Biochemist: A lysine stands out on the target's sheet, with acidic binder side chains gathered around it. The target is Immunity protein 10 of a polymorphic toxin system, from Pseudomonadota, possibly just one domain of it.

Its sequence: MSMVFGGYIVDADGYRHQLEAIMDPEELDVRGVLTSIGKGSGVIKMRCESESEGRPYELALYVESESFFLMLSEYDKDGEHVVRAMTDLNSKNELVSILGEMYPARAVTHDVEIVCSIFIEFARSGNVSVDIMA

The starting 91-residue minibinder: MKEMVEIRGTFSYYPPDDPDEVREGEVDFLIPRDPDSNNVVQFNFYDDDPDLERIIQSADVIDSLRTEEGVRAFFEERGGEIVSERLIRIN

Co-folded model of the target and the binder:
């Protein structure tokens, strides 16, 4: 398997700390990185480096103050880039600020354990259930 | 609906400790299309090379990276290649 896991975290003083890239991350690697964010901010990504992995090729997290926005990138049948995100039909029509941009609350989670489970699923299978990200 | 563009590409640079050796950096930029956006530059590397971060965050560079046009110019000026461009829509 050919996965790279990395990104950066911004500390309370505003300093960007680039994370050391982890090749073929295991569950403990994922949990370690994601829990280390705490109430901080950053961008964390896992990318499939192999063309043989098929449709999804990258899972990205944008986080600030325990607000988590996830994007799963893949190719459709025509070879075009498409993005899947979390959706929750019960969420109110509100906006959440993450890293200076506004996102609909229905696409944002506040539970880092959900984020961990999604990254672990992607690391293991190269995909995420359409029931979770559509 | 939120719309954003992700532009990923490679570019060439010379590390200060070895100015004769060209290196290639890879970076993602996430640029909002919403005119009401704060236009905060969001970028990511997988490499932990501080020279890449220094180049992106230099005063002459970072302000130009607030638009898609500025990001394209960044890659062109540095002998780069855009690897992918993705329209992102969030309902």
């Amino acid at each position: 398997m050919s996965m790279v896991f990395g990104g950066y975290i911004v500390d309370a003083d505003g300093y960007r700390h680039q994370l050391e890239a982890i090749m073929d991350p295991e569950e403990l690697d994922v949990r370690g990185v994601l829990t280390s964010i705490g109430k901080g901010s950053g961008v964390i990504k896992m990318r499939c480096e192999s063309e043989s992995e098929g449709r999804p090729y990258e899972l990205a997290l944008y986080v600030e103050s325990e607000s988590f926005f996830l994007m799963l990138s893949e190719y459709d049948k025509d070879g075009e880039h498409v993005v899947r995100a979390m959706t929750d039909l019960n969420s109110k029509n509100e906006l959440v600020s993450i890293l200076g941009e506004m996102y609909p609350a229905r696409a944002v989670t506040h539970d880092v354990e959900i984020v961990c489970s999604i990254f672990i699923e992607f690391a293991r299978s190269g995909n995420v259930s359409v029931d979770i990200m559509a | 609906m939120k719309e954003m563009v992700e532009i990923r590409g490679t570019f060439s640079y010379y590390p200060p400790d070895d100015p004769d050796e060209v290196r290639e950096g890879e970076v993602d930029f996430l640029i909002p299309r919403d005119p009401d956006s704060n236009n905060v530059v969001q970028f990511n590397f997988y490499d932990d090379d501080p020279d890449l971060e220094r180049i992106i965050q230099s005063a002459d560079v970072i302000d130009s990276l607030r638009t898609e046009e500025g990001v394209r110019a960044f890659f062109e000026e540095r002998g780069g290649e855009i690897v992918s461009e993705r329209l992102i829509r969030i309902n």

Structural biologist: That lysine is target K45, paired with binder E6 and D28. These structures and outcomes come from a prediction model, and real binding may differ. Each mutant is compared with the incumbent, the best design so far.

Biochemist: Take R86->H, in the binder's fourth strand. Is it predicted to be a stronger binder than the start, or a weaker one?

Structural biologist: Much stronger. The arginine pairs with target E58 and hydrogen-bonds to Y57 and S73, but lies near the positive K45. Histidine rests against target Y75 and H81, hydrogen-bonding to both. A compact, largely neutral ring probably suits those aromatic neighbours and eases the repulsion. This becomes the incumbent.

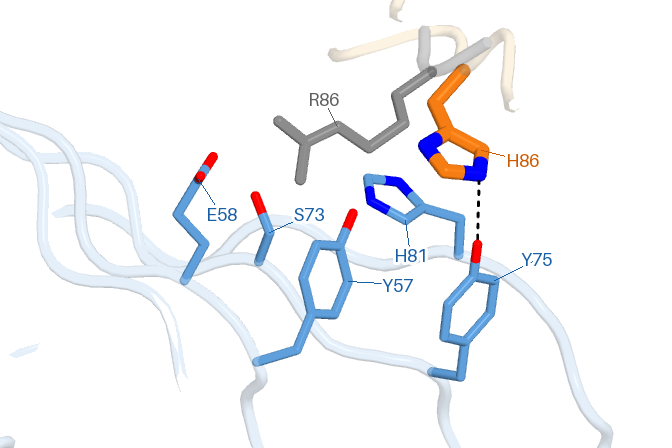
R86->H near target Y57, E58, Y75 and H81, with the old side chain gray, the new one orange and target residues blue. Dashes in these pictures mark polar contacts in a single prediction; some don't hold up in repeat predictions, and the text doesn't count them.

Biochemist: Rank L30->F, in the second strand, against the incumbent.

Structural biologist: The incumbent is predicted to bind far more strongly. Leucine lies against target Y62. Phenylalanine also reaches M71, but binder M4 loses target Y103 and binder H86 loses its hydrogen bond to H81. The ring may be too bulky for its neighbours.

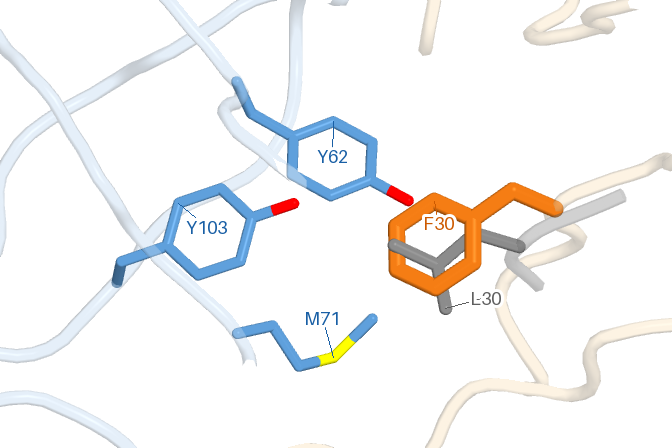
L30->F beside target Y62, M71 and Y103.

Biochemist: Is binding impaired by M4->D, in the first strand?

Structural biologist: Yes, severely, by prediction. Methionine nestles against target F69 and Y103. With aspartate the model cannot place the binder reliably, so there are no new contacts to read. A charge would plausibly be costly against those rings.

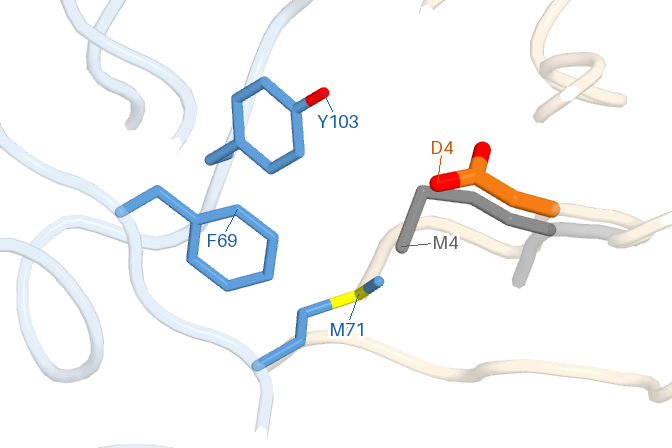
M4->D laid onto the earlier pose, near target F69, M71 and Y103.

Biochemist: Does K2->H, on the same strand, make a stronger or a weaker binder?

Structural biologist: A weaker one, the model says. Lysine runs along target E101, M102 and Y103, forming a salt bridge with E101 and a hydrogen bond to the M102 backbone. Histidine only touches M102, apparently lacking the reach and charge for the rest.

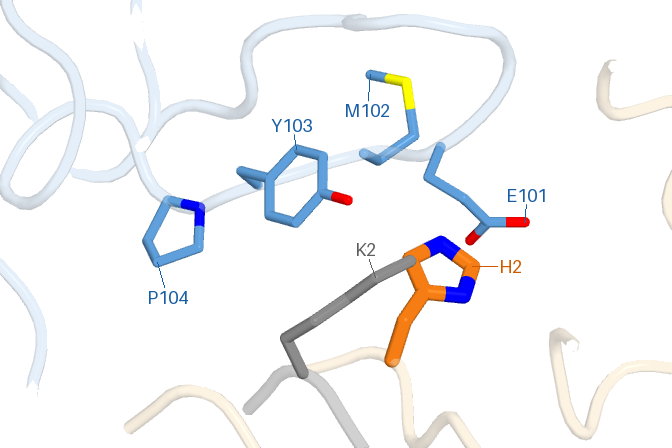
K2->H beside target E101, M102 and Y103.

Biochemist: Which ranks higher, the incumbent or F45->L, in a binder loop?

Structural biologist: The incumbent has the better predicted binding. Both residues make a backbone hydrogen bond to target Q18, but only phenylalanine also packs against it. Next door, binder Y46 loses target V4 and F5, so the ring may help seat the loop.

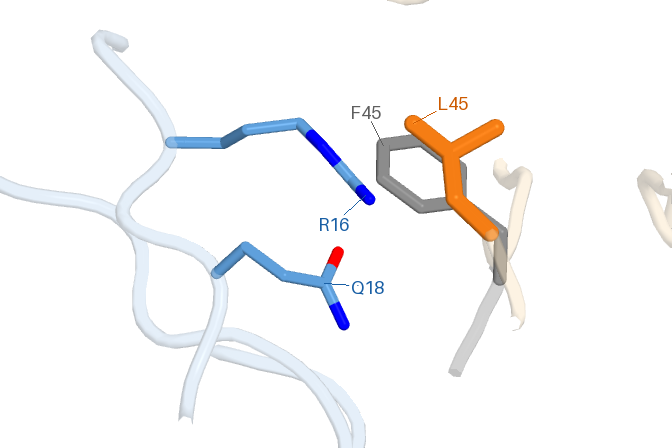
F45->L near target R16 and Q18.

Biochemist: Does F43->E, in the binder's third strand, impair binding?

Structural biologist: Yes, it is expected to. Phenylalanine leans on target R16, whereas glutamate turns to target K45 and forms a salt bridge. That lysine already has acidic partners, so another perhaps cannot repay the loss of the ring.

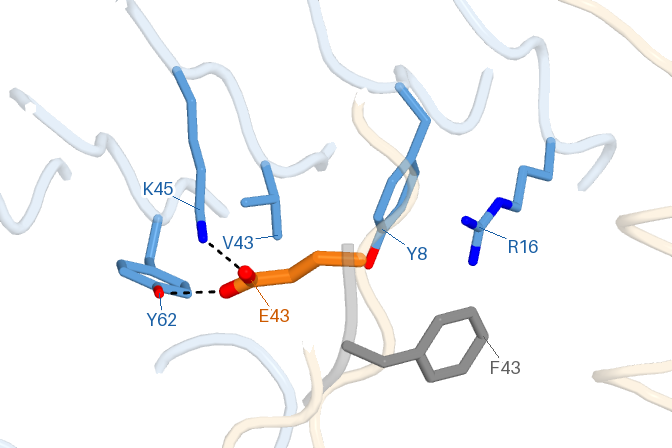
F43->E with target R16, V43 and K45.

Biochemist: Stronger or weaker with E26->L, in the second strand?

Structural biologist: Weaker, as modelled. Glutamate forms a salt bridge with target R47, while leucine finds no lasting partner. Binder R8 also loses its pairing with target E58. New contacts between binder V40 and target L99 seem not to compensate.

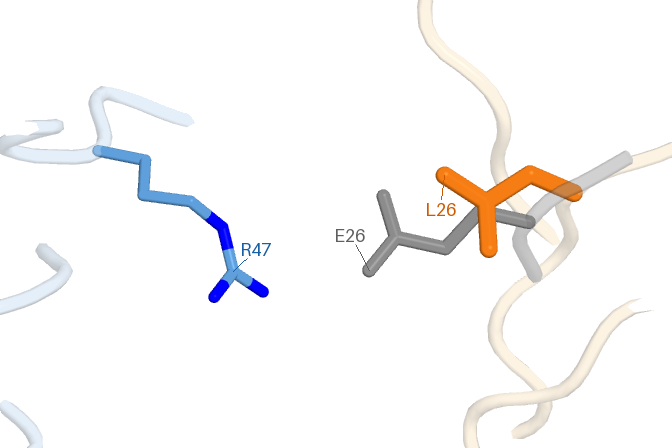
E26->L beside target R47.

Biochemist: How does the binder loop swap N44->Y rank against the incumbent?

Structural biologist: Below it in predicted binding. Asparagine touches target V43 and K45. Tyrosine keeps those and hydrogen-bonds to the backbone of target G6 and G7, but binder Y46 loses target F5 and G6. The newcomer may be displacing its neighbour.

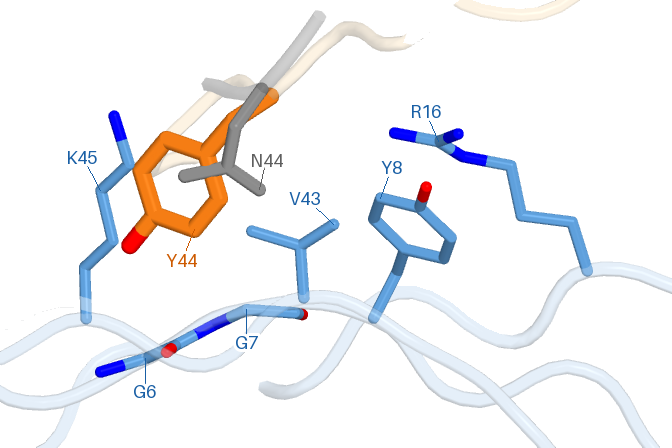
N44->Y among target G6, G7, V43 and K45.

Biochemist: Is binding hurt by I90->F, in the fourth strand?

Structural biologist: Yes, in the prediction. Isoleucine sits against target F69 and A85. Phenylalanine keeps F69 and trades A85 for M71 and Y103. That looks like reasonable hydrophobic packing, so the contacts don't explain the decline.

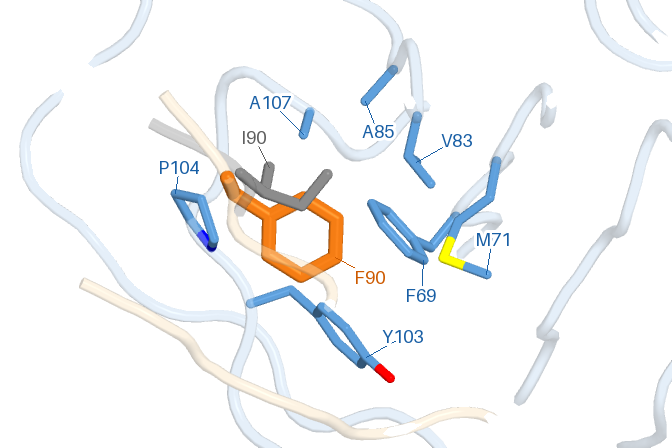
I90->F among target F69, M71, A85 and Y103.

Biochemist: What about P32->V with Q42->N, in the second and third strands: stronger or weaker?

Structural biologist: Predicted to be much weaker. Valine touches target E101 just as proline does. Glutamine contacts target Y62 and L99 and hydrogen-bonds to the L99 backbone, while the shorter asparagine touches only target V43. Binder S37 also loses its hydrogen bond to E101. Lost reach is plausible, but neither swap is isolated.

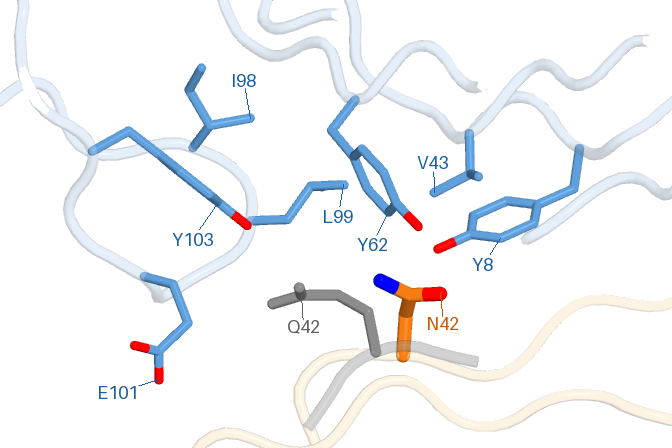
Q42->N near target V43, Y62 and L99.

Biochemist: Which binds more strongly, L30->S or the incumbent?

Structural biologist: The incumbent, by prediction. Serine replaces leucine's packing on target Y62 with a hydrogen bond, and binder M4 again loses target Y103. Since phenylalanine also does worse, I infer that a medium-sized hydrophobic side chain fits here.

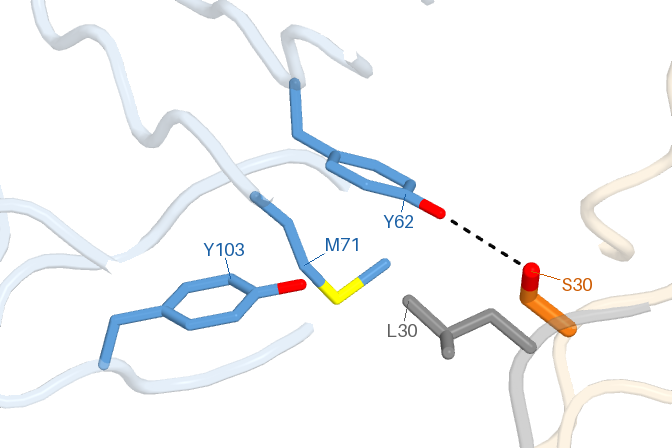
L30->S beside target Y62, M71 and Y103.

Biochemist: Is binding impaired by D28->E, in the second strand, together with I90->M?

Structural biologist: Yes, the computed loss is large. Glutamate keeps aspartate's salt bridge to target K45 but comes close to the negative target E58, which loses its pairing with binder R8. Methionine keeps target F69 and exchanges A85 for Y103. Either swap, or both, could be responsible.

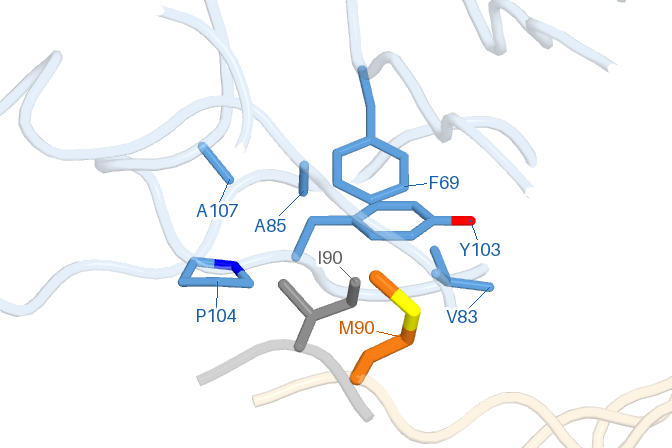
I90->M among target F69, A85 and Y103.

Biochemist: Does Q42->Y with I56->V, in the binder's first helix, give a stronger or a weaker binder?

Structural biologist: A stronger one, the model predicts, and the pose shifts. Position 42 leaves target Y62 and L99 for R16, where tyrosine packs and hydrogen-bonds through both side chain and backbone. Aromatic rings often sit well against arginine. Binder V41 now meets target Y62, binder F43 meets G6, and binder D28 adds a salt bridge to R47. Neither residue at 56 holds a steady target contact, but its share cannot be separated. Both swaps enter the incumbent.

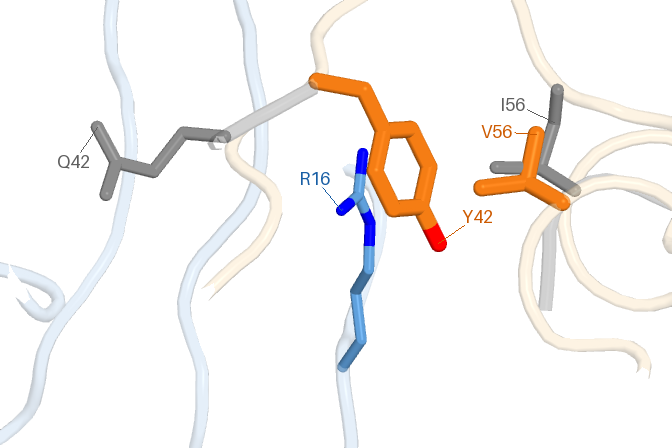
Q42->Y and I56->V with target R16, the old binder laid onto the new pose.

Biochemist: Rank K2->E against that incumbent.

Structural biologist: The incumbent is expected to bind far more strongly. Lysine still grips target E101, M102 and Y103. Glutamate keeps no stable contact, probably because E101 repels it. The pose moves, and binder V41 and F43 lose target Y62 and G6, respectively.

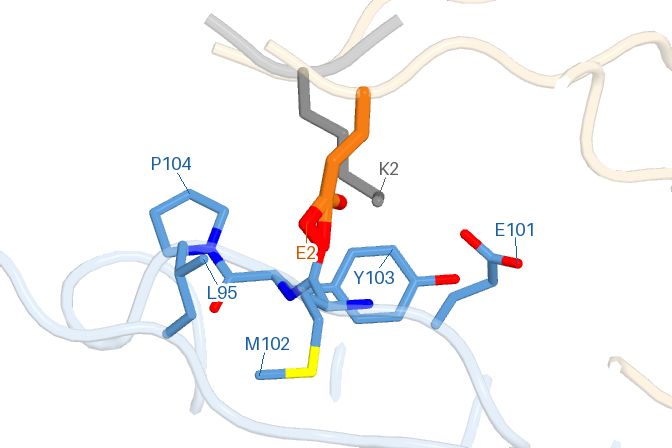
K2->E near target E101, M102 and Y103.

Biochemist: Does the pair K2->R and H86->F impair binding?

Structural biologist: Yes, the predicted drop is steep, and no dependable pose emerges. Arginine keeps lysine's charge but changes its shape. Phenylalanine cannot make the hydrogen bonds that histidine now offers target Y57, Y75 and H81. That is only chemical reasoning, and I can't divide the blame.

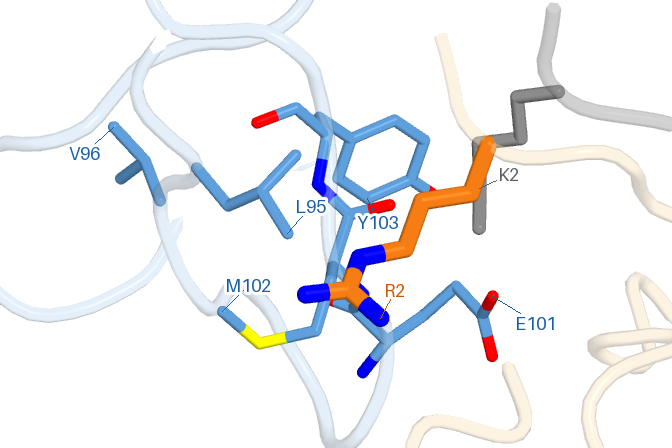
K2->R laid onto the earlier pose, near target E101, M102 and Y103.

Biochemist: Is F43->K a stronger binder, or a weaker one?

Structural biologist: Far weaker, as computed. In this pose the ring covers target G6, G7, V43 and K45. Lysine hydrogen-bonds to target Y62, but leaves the glycines and brings a positive charge beside target K45. Binder F45 also loses its backbone bond to Q18. Both charges do worse at 43, suggesting that the flat, nonpolar ring matters.

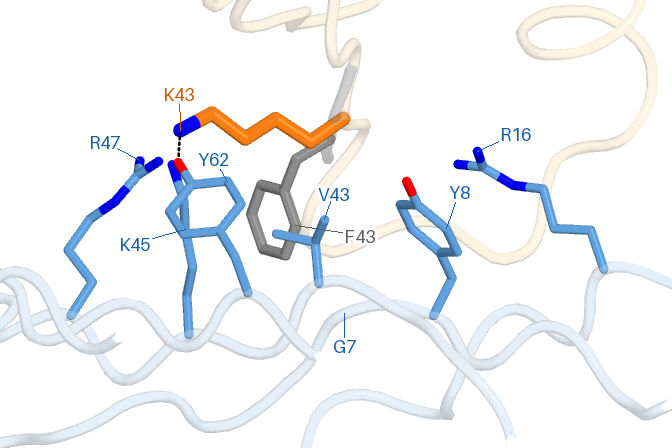
F43->K among target G7, V43, K45 and Y62.

Biochemist: Where does Y42->Q with H86->R rank, restoring both starting residues?

Structural biologist: Far below the incumbent in predicted binding. Glutamine returns to target Y62, giving up tyrosine's hold on R16. Arginine keeps target Y57 and H81 but loses Y75 and the hydrogen bond to H81. This agrees with the earlier preference for histidine, and shows that V56 alone does not preserve the gains.

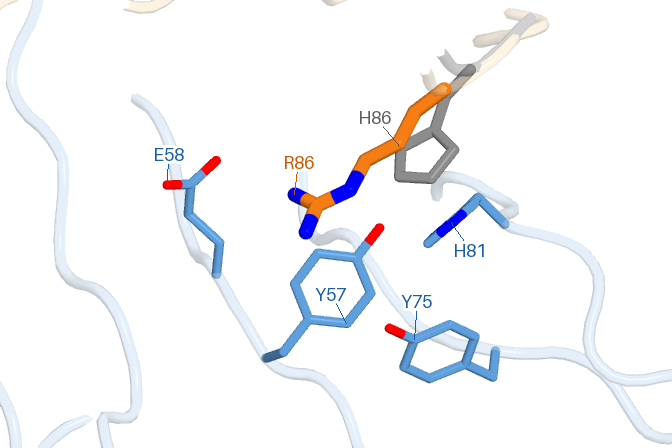
H86->R near target Y57, E58, Y75 and H81.

Biochemist: Is binding impaired by P32->N?

Structural biologist: No, it is predicted to be preserved. Asparagine touches target E101 as proline does and adds a hydrogen bond, perhaps one worth little in competition with water. With no clear gain, the incumbent keeps proline.

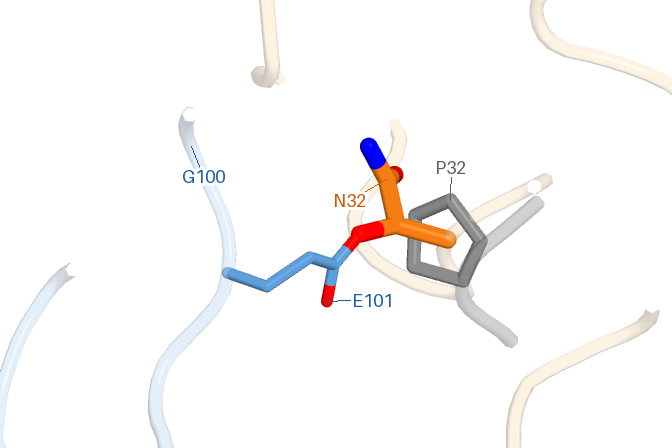
P32->N beside target G100 and E101.

Biochemist: Which design comes out best overall?

Structural biologist: The one carrying R86->H, Q42->Y and I56->V. It has a confidently modelled interface and is predicted to bind far better than the start.

Its sequence: MKEMVEIRGTFSYYPPDDPDEVREGEVDFLIPRDPDSNNVVYFNFYDDDPDLERIVQSADVIDSLRTEEGVRAFFEERGGEIVSEHLIRIN

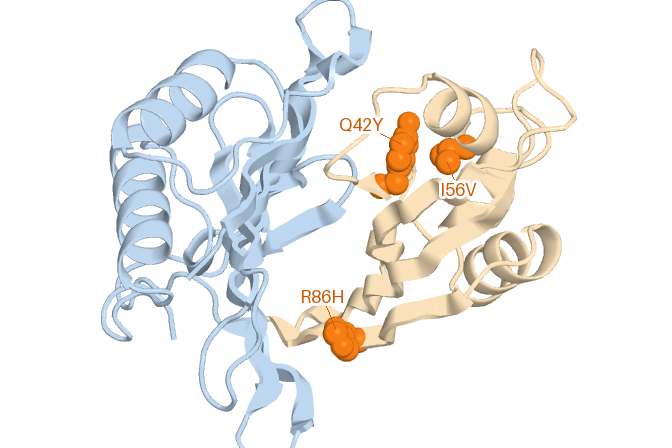
The final complex, with the target pale blue, the binder pale orange and side chains that differ from the start as orange spheres.

Biochemist: So what does this target want from a binder?

Structural biologist: The predictions favor rings in particular places: histidine at binder 86 for target Y57, Y75 and H81, and phenylalanine at 43 and 45, which end up over the target strand around G6. They also favor tyrosine at 42 against target R16, though it only appears alongside V56.

For charge, they favor lysine at binder 2 facing target E101, and acids facing target K45 and R47. E6 and D28 serve there in the final pose, and E26 does in the earlier one. The target's hydrophobic patch of Y62, F69, M71 and Y103 suits aliphatic partners, namely binder M4, L30, I88 and I90. Position 32 accepts proline or asparagine.

They disfavor acids at binder 2 or 4, either charge at 43, smaller side chains at 30 or 45, and bulky rings at 30, 44 or 90. An added hydrogen bond or salt bridge is often not enough when existing packing is lost with it.